# Nanobody edits against a Ferrimonas acyl-CoA-binding protein

The target was an acyl-CoA-binding protein from Ferrimonas, possibly a single domain of it. The site comprised helical surfaces and a neighboring loop, and the binder was a 122-residue nanobody.

Target sequence: MDQFEVVMERLQQQFERAVMQMRQLPYQVDSATKLRLYGLHQQARFGNNSRTVPAPWQTIEFSKYGAWQDVKGLSAEQAMRHYIELAEAIGRSQVCH

Starting nanobody: QVQLVETGGGLVQAGGSLRLSCAASGNTFSIDIMGWYRQAPGKQRELVAAITRGGRAVYADSVQGRFTISRDNAKNAVYLQMNSLTPEDTAVYFCNALRILDIASQRVEQYWGQGTQVTVSS

In silico complex, binder last:
Amino acid sequence: MDQFEVVMERLQQQFERAVMQMRQLPYQVDSATKLRLYGLHQQARFGNNSRTVPAPWQTIEFSKYGAWQDVKGLSAEQAMRHYIELAEAIGRSQVCH
Amino acid sequence: QVQLVETGGGLVQAGGSLRLSCAASGNTFSIDIMGWYRQAPGKQRELVAAITRGGRAVYADSVQGRFTISRDNAKNAVYLQMNSLTPEDTAVYFCNALRILDIASQRVEQYWGQGTQVTVSS
Repeated sequence: MDQFEVVMERLQQQFERAVMQMRQLPYQVDSATKLRLYGLHQQARFGNNSRTVPAPWQTIEFSKYGAWQDVKGLSAEQAMRHYIELAEAIGRSQVCH
Repeated sequence: QVQLVETGGGLVQAGGSLRLSCAASGNTFSIDIMGWYRQAPGKQRELVAAITRGGRAVYADSVQGRFTISRDNAKNAVYLQMNSLTPEDTAVYFCNALRILDIASQRVEQYWGQGTQVTVSS
């Protein structure tokens, strides 16, 4: 396994651990931050959002759509790194309070 | 408590333009969706436009292409630019702010302004 593959495998493992931490040890975080995590997770896993905008009365689905659109263009690597950074910041904020 | 204050309503001739503004104050939380609704006499309140924190917008079919919603997150403000107005646009326009309380259970909380009258004369 070459150097690039080792780095990407390690990054993938860090990302999966961060995702599990955000689901298994839920913190009291505002919806803006939860939506940012959602958008980054979708971008890392599936790439650019290709879904159509939901109907406006579907307010939460509209917010999720928007959060994924906001990170359009990030590579899977970039989305994973941003997710991990945000997850770590959430952990520090919860402890400091 | 959260207060929404609308400005910019009034009387305008058909074909004219108006710009509505609304600012939220008193909140200690981020507002997820801001929007504009309207209610004409004898009709139910209807969505005109809504916009996410990131600037993604949706419009009622009747205003698509004529109205533009925008948002300034730093000011907690939302705007509605209304062009090519017709008498059918006459209504009280309400500012709306929506906070998502829980994504999984789909709990939300909404806040409403007092409304501003828009009257379009022929």

All structures and binding outcomes here came from computation, not experiment. Each trial edited the nanobody and was compared with the baseline, the best design up to that point. Numbering runs sequentially along each chain, not by an antibody scheme.

## Trial 1: isoleucine 33 to asparagine

This CDR1 edit was predicted to stabilize the complex and became the baseline. Ile33 had rested against the target's Thr59 and Phe62, whereas asparagine hydrogen-bonded to Ser63 and the Thr59 backbone. An amide plausibly suited this partly polar patch. The binder's Val58 also gained contact with target Val53.

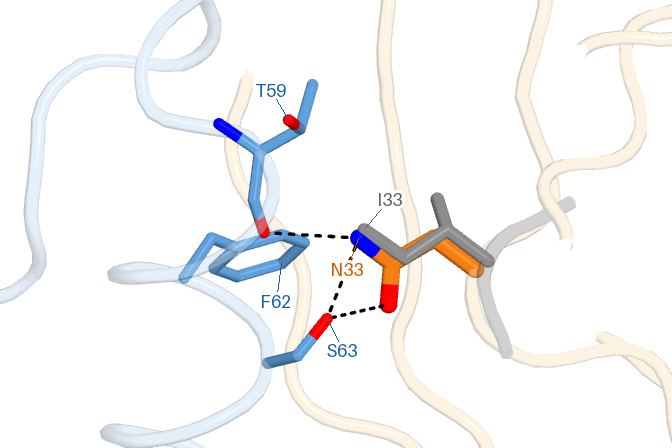
Isoleucine 33 to asparagine near Thr59, Phe62 and Ser63, with the old side chain gray, the new one orange and target residues blue. Only one of the repeated predictions is pictured each time, with dashes for its possible hydrogen bonds; the text counts only contacts that most of the models share.

## Trial 2: glycine 54 to arginine

Strong destabilization was predicted for this CDR2 edit, which was dropped. Glycine had only grazed the target's Asp70. Arginine formed a salt bridge with it but also approached the target's Arg36, and repulsion there may have outweighed the new pairing.

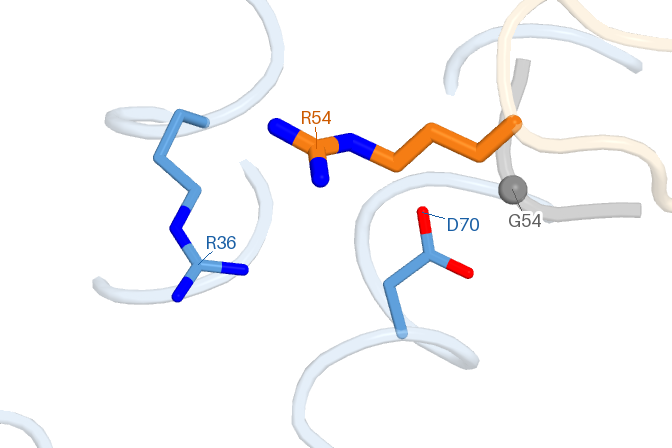
Glycine 54 to arginine, with target Arg36 and Asp70.

## Trial 3: isoleucine 100 to phenylalanine

This CDR3 edit was predicted to destabilize the complex greatly and was not kept. The ring retained isoleucine's contacts with target Ser31 and Ile60 and added Leu35 and Ser63, while binder Val58 lost target Val53. The extra bulk may have disturbed the fit.

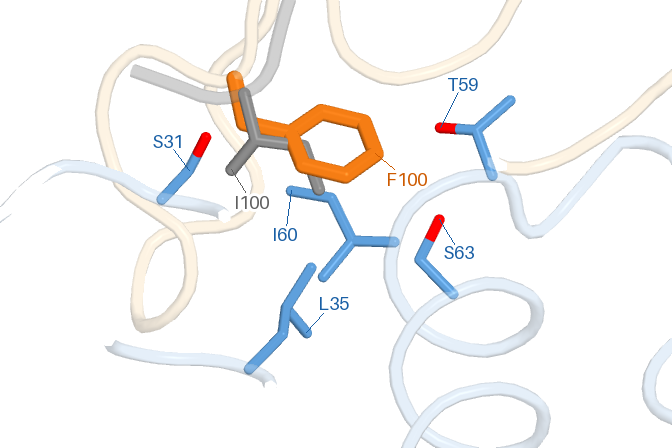
Isoleucine 100 to phenylalanine, with target Ser31, Leu35, Thr59, Ile60 and Ser63.

## Trial 4: aspartate 102 to tryptophan

The baseline stayed, as this CDR3 edit was predicted to be severely destabilizing. Aspartate had lightly brushed the target's Tyr27 and Ile60. The tryptophan variant could not be placed reliably, leaving the cause uncertain.

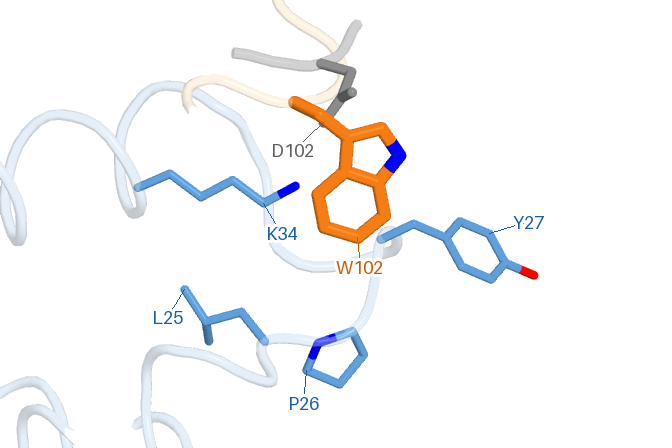
Aspartate 102 to tryptophan, with target Leu25, Pro26, Tyr27 and Lys34.

## Trial 5: valine 58 to leucine

Leucine at this CDR2 position was predicted to destabilize the complex sharply and was discarded. Both side chains lay against the target's Val53, Pro56 and Phe62, so the contacts did not explain the loss. This hydrophobic patch may fit the shorter valine better.

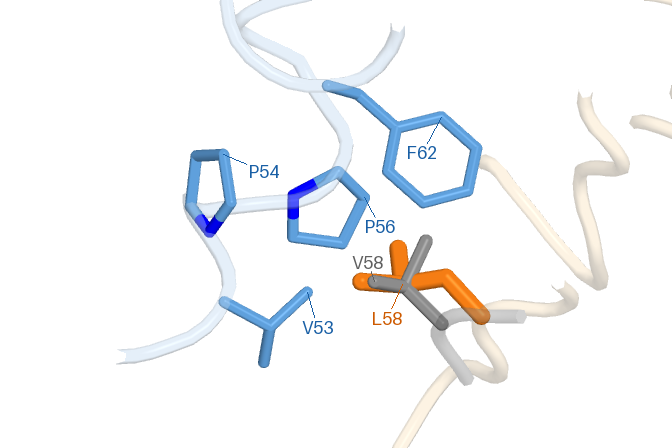
Valine 58 to leucine, with target Val53, Pro54, Pro56 and Phe62.

## Trial 6: valine 108 to leucine

A less stable complex was predicted after this CDR3 edit, so valine remained. Leucine met the target's Ile60 just as valine had, gaining no partner for its added length. The contacts offered no clear cause.

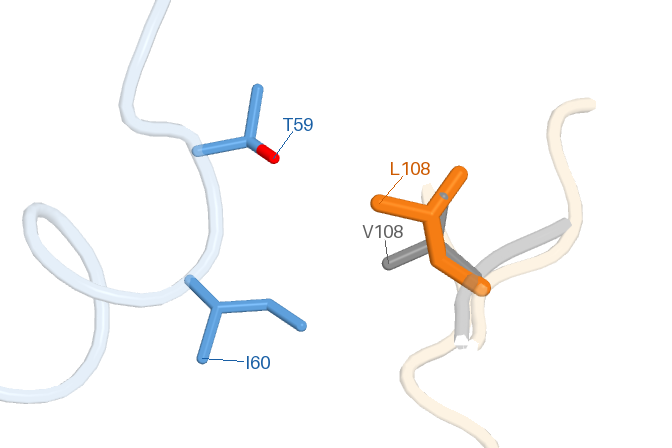
Valine 108 to leucine, with target Thr59 and Ile60.

## Trial 7: arginine 56 to asparagine

This CDR2 edit was predicted to stabilize the complex and was carried forward. On the target, arginine had touched Gly66 and Gln69, hydrogen-bonded to the Gln69 backbone and formed a salt bridge with Asp70. Asparagine kept only the packing against Gln69.

Elsewhere, binder Asp32 switched its hydrogen bond from target Ser31 to Ser63, and binder Ile103 reached Ser31. The local losses did not explain the gain, though a shorter side chain may have let the nanobody settle better.

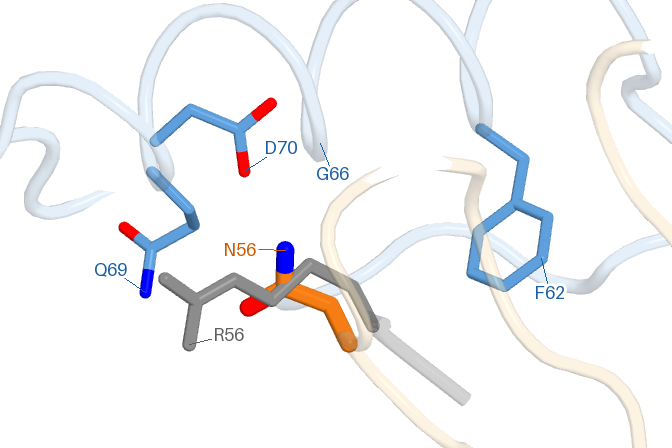
Arginine 56 to asparagine, with target Phe62, Gly66, Gln69 and Asp70.

## Trial 8: asparagine 33 to valine

Predicted stability was about the same with valine, and the baseline kept asparagine. Valine gave up the hydrogen bonds to target Thr59 and Ser63 but nestled against Thr59 and Phe62, the latter also a partner of asparagine in this baseline. That packing, along with a new hydrogen bond from binder Asn56 to the target's Gly66 backbone, may have compensated.

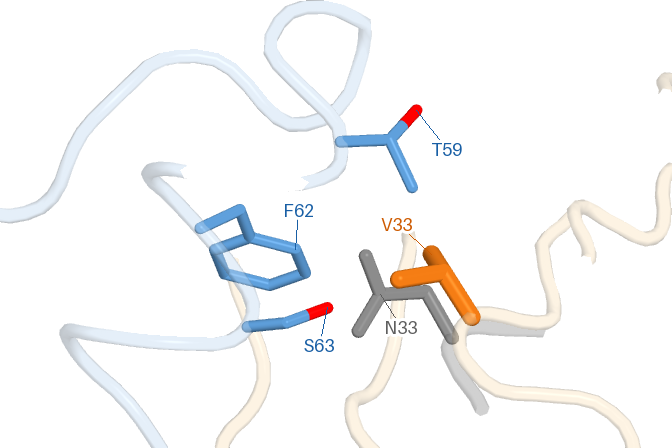
Asparagine 33 to valine, with target Thr59, Phe62 and Ser63.

## Trial 9: valine 108 to proline

Proline was predicted to destabilize the complex and was set aside. It only skimmed the target's Thr59 and Ile60, where valine had sat firmly against Ile60. Looser packing or a constrained backbone may have cost more than was gained from a new salt bridge between binder Asp102 and target Lys34.

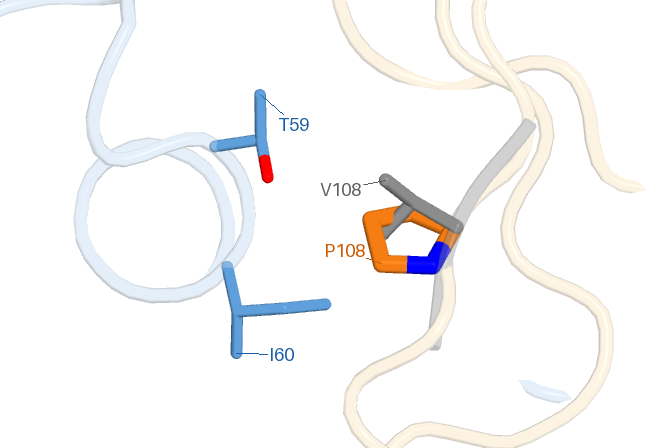
Valine 108 to proline, with target Thr59 and Ile60.

## Trial 10: isoleucine 51 to tyrosine

Predicted stability fell steeply with this CDR2 edit, which was dropped. Isoleucine had made only marginal contact with target Phe62, and the tyrosine variant gave no dependable binding geometry. This position usually faces a nanobody's core, so the ring may have disturbed the fold.

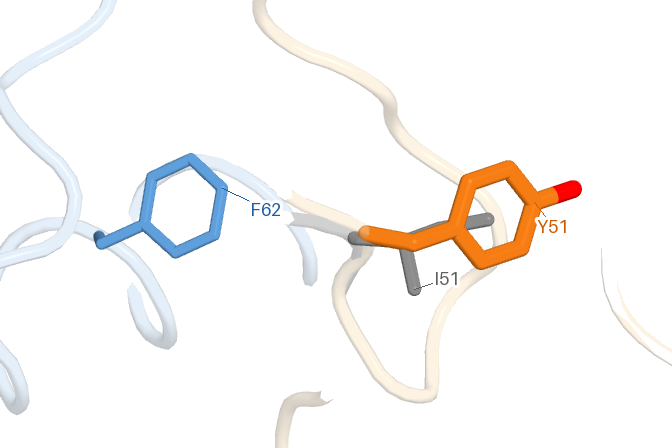
Isoleucine 51 to tyrosine, with target Phe62.

## Trial 11: asparagine 33 to alanine

Alanine was predicted to destabilize the complex and was not adopted. It still touched the target's Phe62 but lost the hydrogen bonds to Thr59 and Ser63. A methyl group was probably too small to compensate.

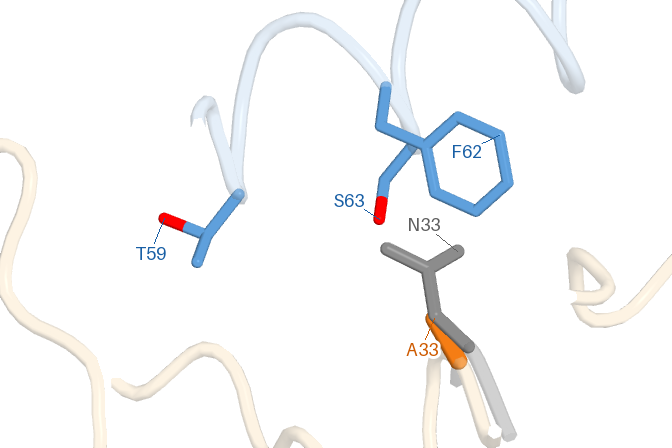
Asparagine 33 to alanine, with target Thr59, Phe62 and Ser63.

## Trial 12: asparagine 33 to glycine

The prediction for glycine was also destabilization, leaving the baseline unchanged. Asparagine's contacts with target Thr59, Phe62 and Ser63 gave way to no lasting contact. Together with alanine, this suggested that the position needed some side-chain volume.

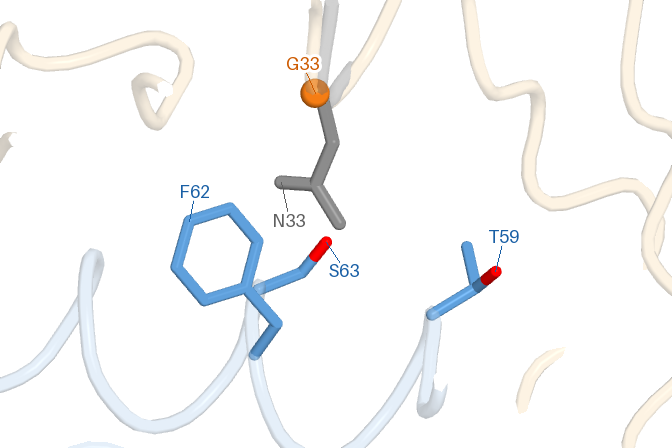
Asparagine 33 to glycine, with target Thr59, Phe62 and Ser63.

## Trial 13: leucine 98 to arginine

This CDR3 edit was predicted to stabilize the complex and entered the baseline. Leucine had leaned on the target's Thr59 alone. Arginine lay against Trp57 and Thr59 and hydrogen-bonded to Thr59 and the Trp57 backbone, so its reach and polar tip probably both helped. Binder Asn56 also engaged target Gly66, and binder Val108 reached Thr59.

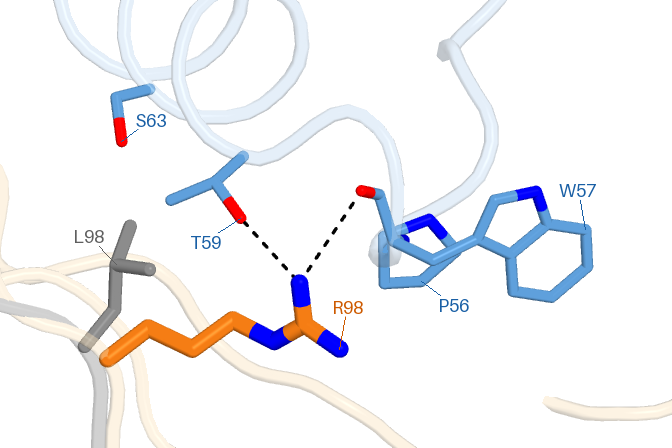
Leucine 98 to arginine, with target Pro56, Trp57, Thr59 and Ser63.

## Trial 14: isoleucine 103 to phenylalanine

This CDR3 edit left predicted stability essentially unchanged and was not retained. Phenylalanine kept isoleucine's contacts with target Lys34 and Leu35 and added Ser31 and Ile60. Binder Ile100 lost Ser31, however, so the ring may mainly have redistributed the packing.

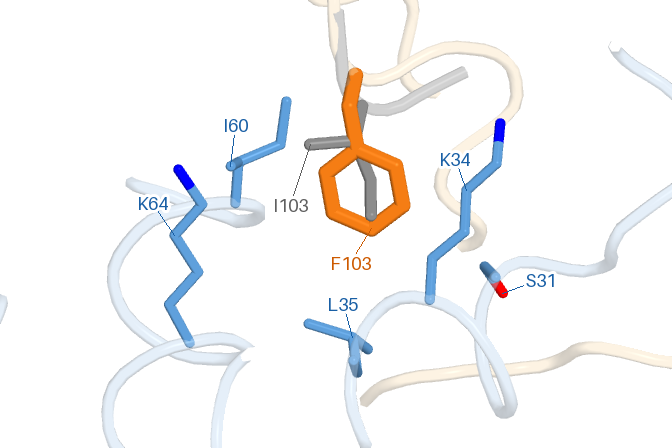
Isoleucine 103 to phenylalanine, with target Ser31, Lys34, Leu35, Ile60 and Lys64.

## Trial 15: isoleucine 100 to phenylalanine

On the newer baseline, this edit was again predicted to destabilize the complex, and isoleucine stayed. The ring spread beyond target Ser31 and Ile60 to Leu35, Thr59 and Ser63, while binder Asn56 lost its packing against target Gly66. As before, added bulk may have unsettled a distant contact.

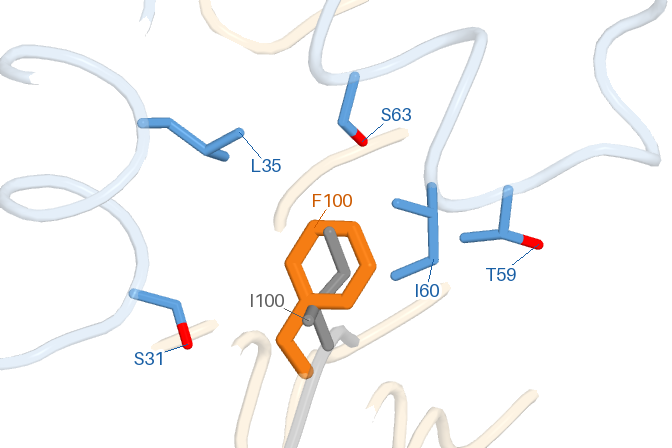
Isoleucine 100 to phenylalanine, with target Ser31, Leu35, Thr59, Ile60 and Ser63.

## Trial 16: asparagine 33 to valine

Valine again made little difference to predicted stability, and asparagine was kept. It touched only the target's Phe62, without the hydrogen bonds to Thr59 and Ser63, and binder Ala50 lost contact with Phe62. The contacts did not explain the tie, which suggested that those hydrogen bonds were dispensable.

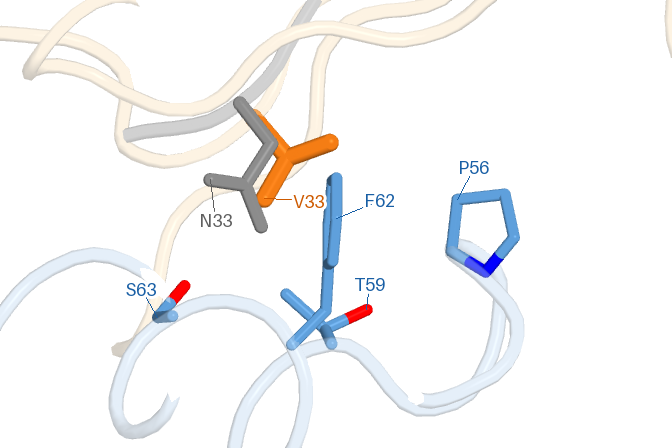
Asparagine 33 to valine, with target Pro56, Thr59, Phe62 and Ser63.

## The resulting design and what the target wants

The best design came from trial 13 and combined isoleucine 33 to asparagine, arginine 56 to asparagine and leucine 98 to arginine. Its interface was modelled with confidence, and its complex was predicted to be far more stable than the starting one.

Final nanobody: QVQLVETGGGLVQAGGSLRLSCAASGNTFSIDNMGWYRQAPGKQRELVAAITRGGNAVYADSVQGRFTISRDNAKNAVYLQMNSLTPEDTAVYFCNARRILDIASQRVEQYWGQGTQVTVSS

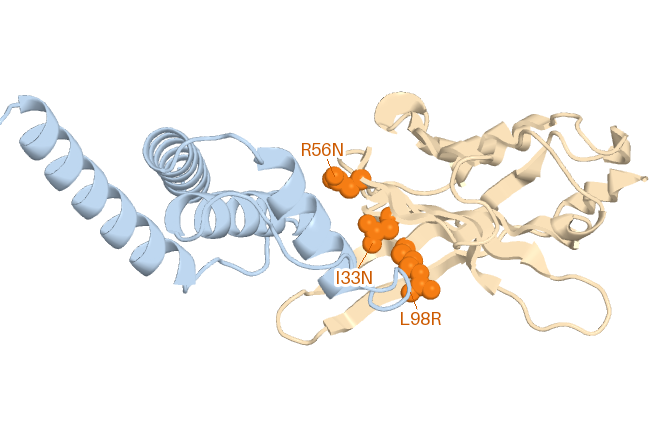
The whole final complex, with the target pale blue, the binder pale orange and side chains that differ from the start as orange spheres.

The predictions favored compact hydrophobic side chains on the target's nonpolar patches. Binder Val58 covered target Val53, Pro56 and Phe62, supported by the untested Leu47, Ala50 and Thr52. Binder Ile100 and Val108 met target Ile60, while position 103 accepted isoleucine or phenylalanine against target Lys34 and Leu35.

Around those patches, the predictions favored arginine at binder position 98, reaching target Trp57 and Thr59, and asparagine at 56, which in the final model hydrogen-bonded to target Asp70 and the Gly66 backbone. Position 33 did best with a medium-sized side chain, asparagine or valine, beside target Phe62.

The binder edits to avoid, according to the predictions, were leucine at 58, leucine or proline at 108, alanine or glycine at 33, the aromatics tried at 51, 100 and 102, and arginine at 54 near target Arg36. Close fit appeared to matter more than additional contacts or salt bridges.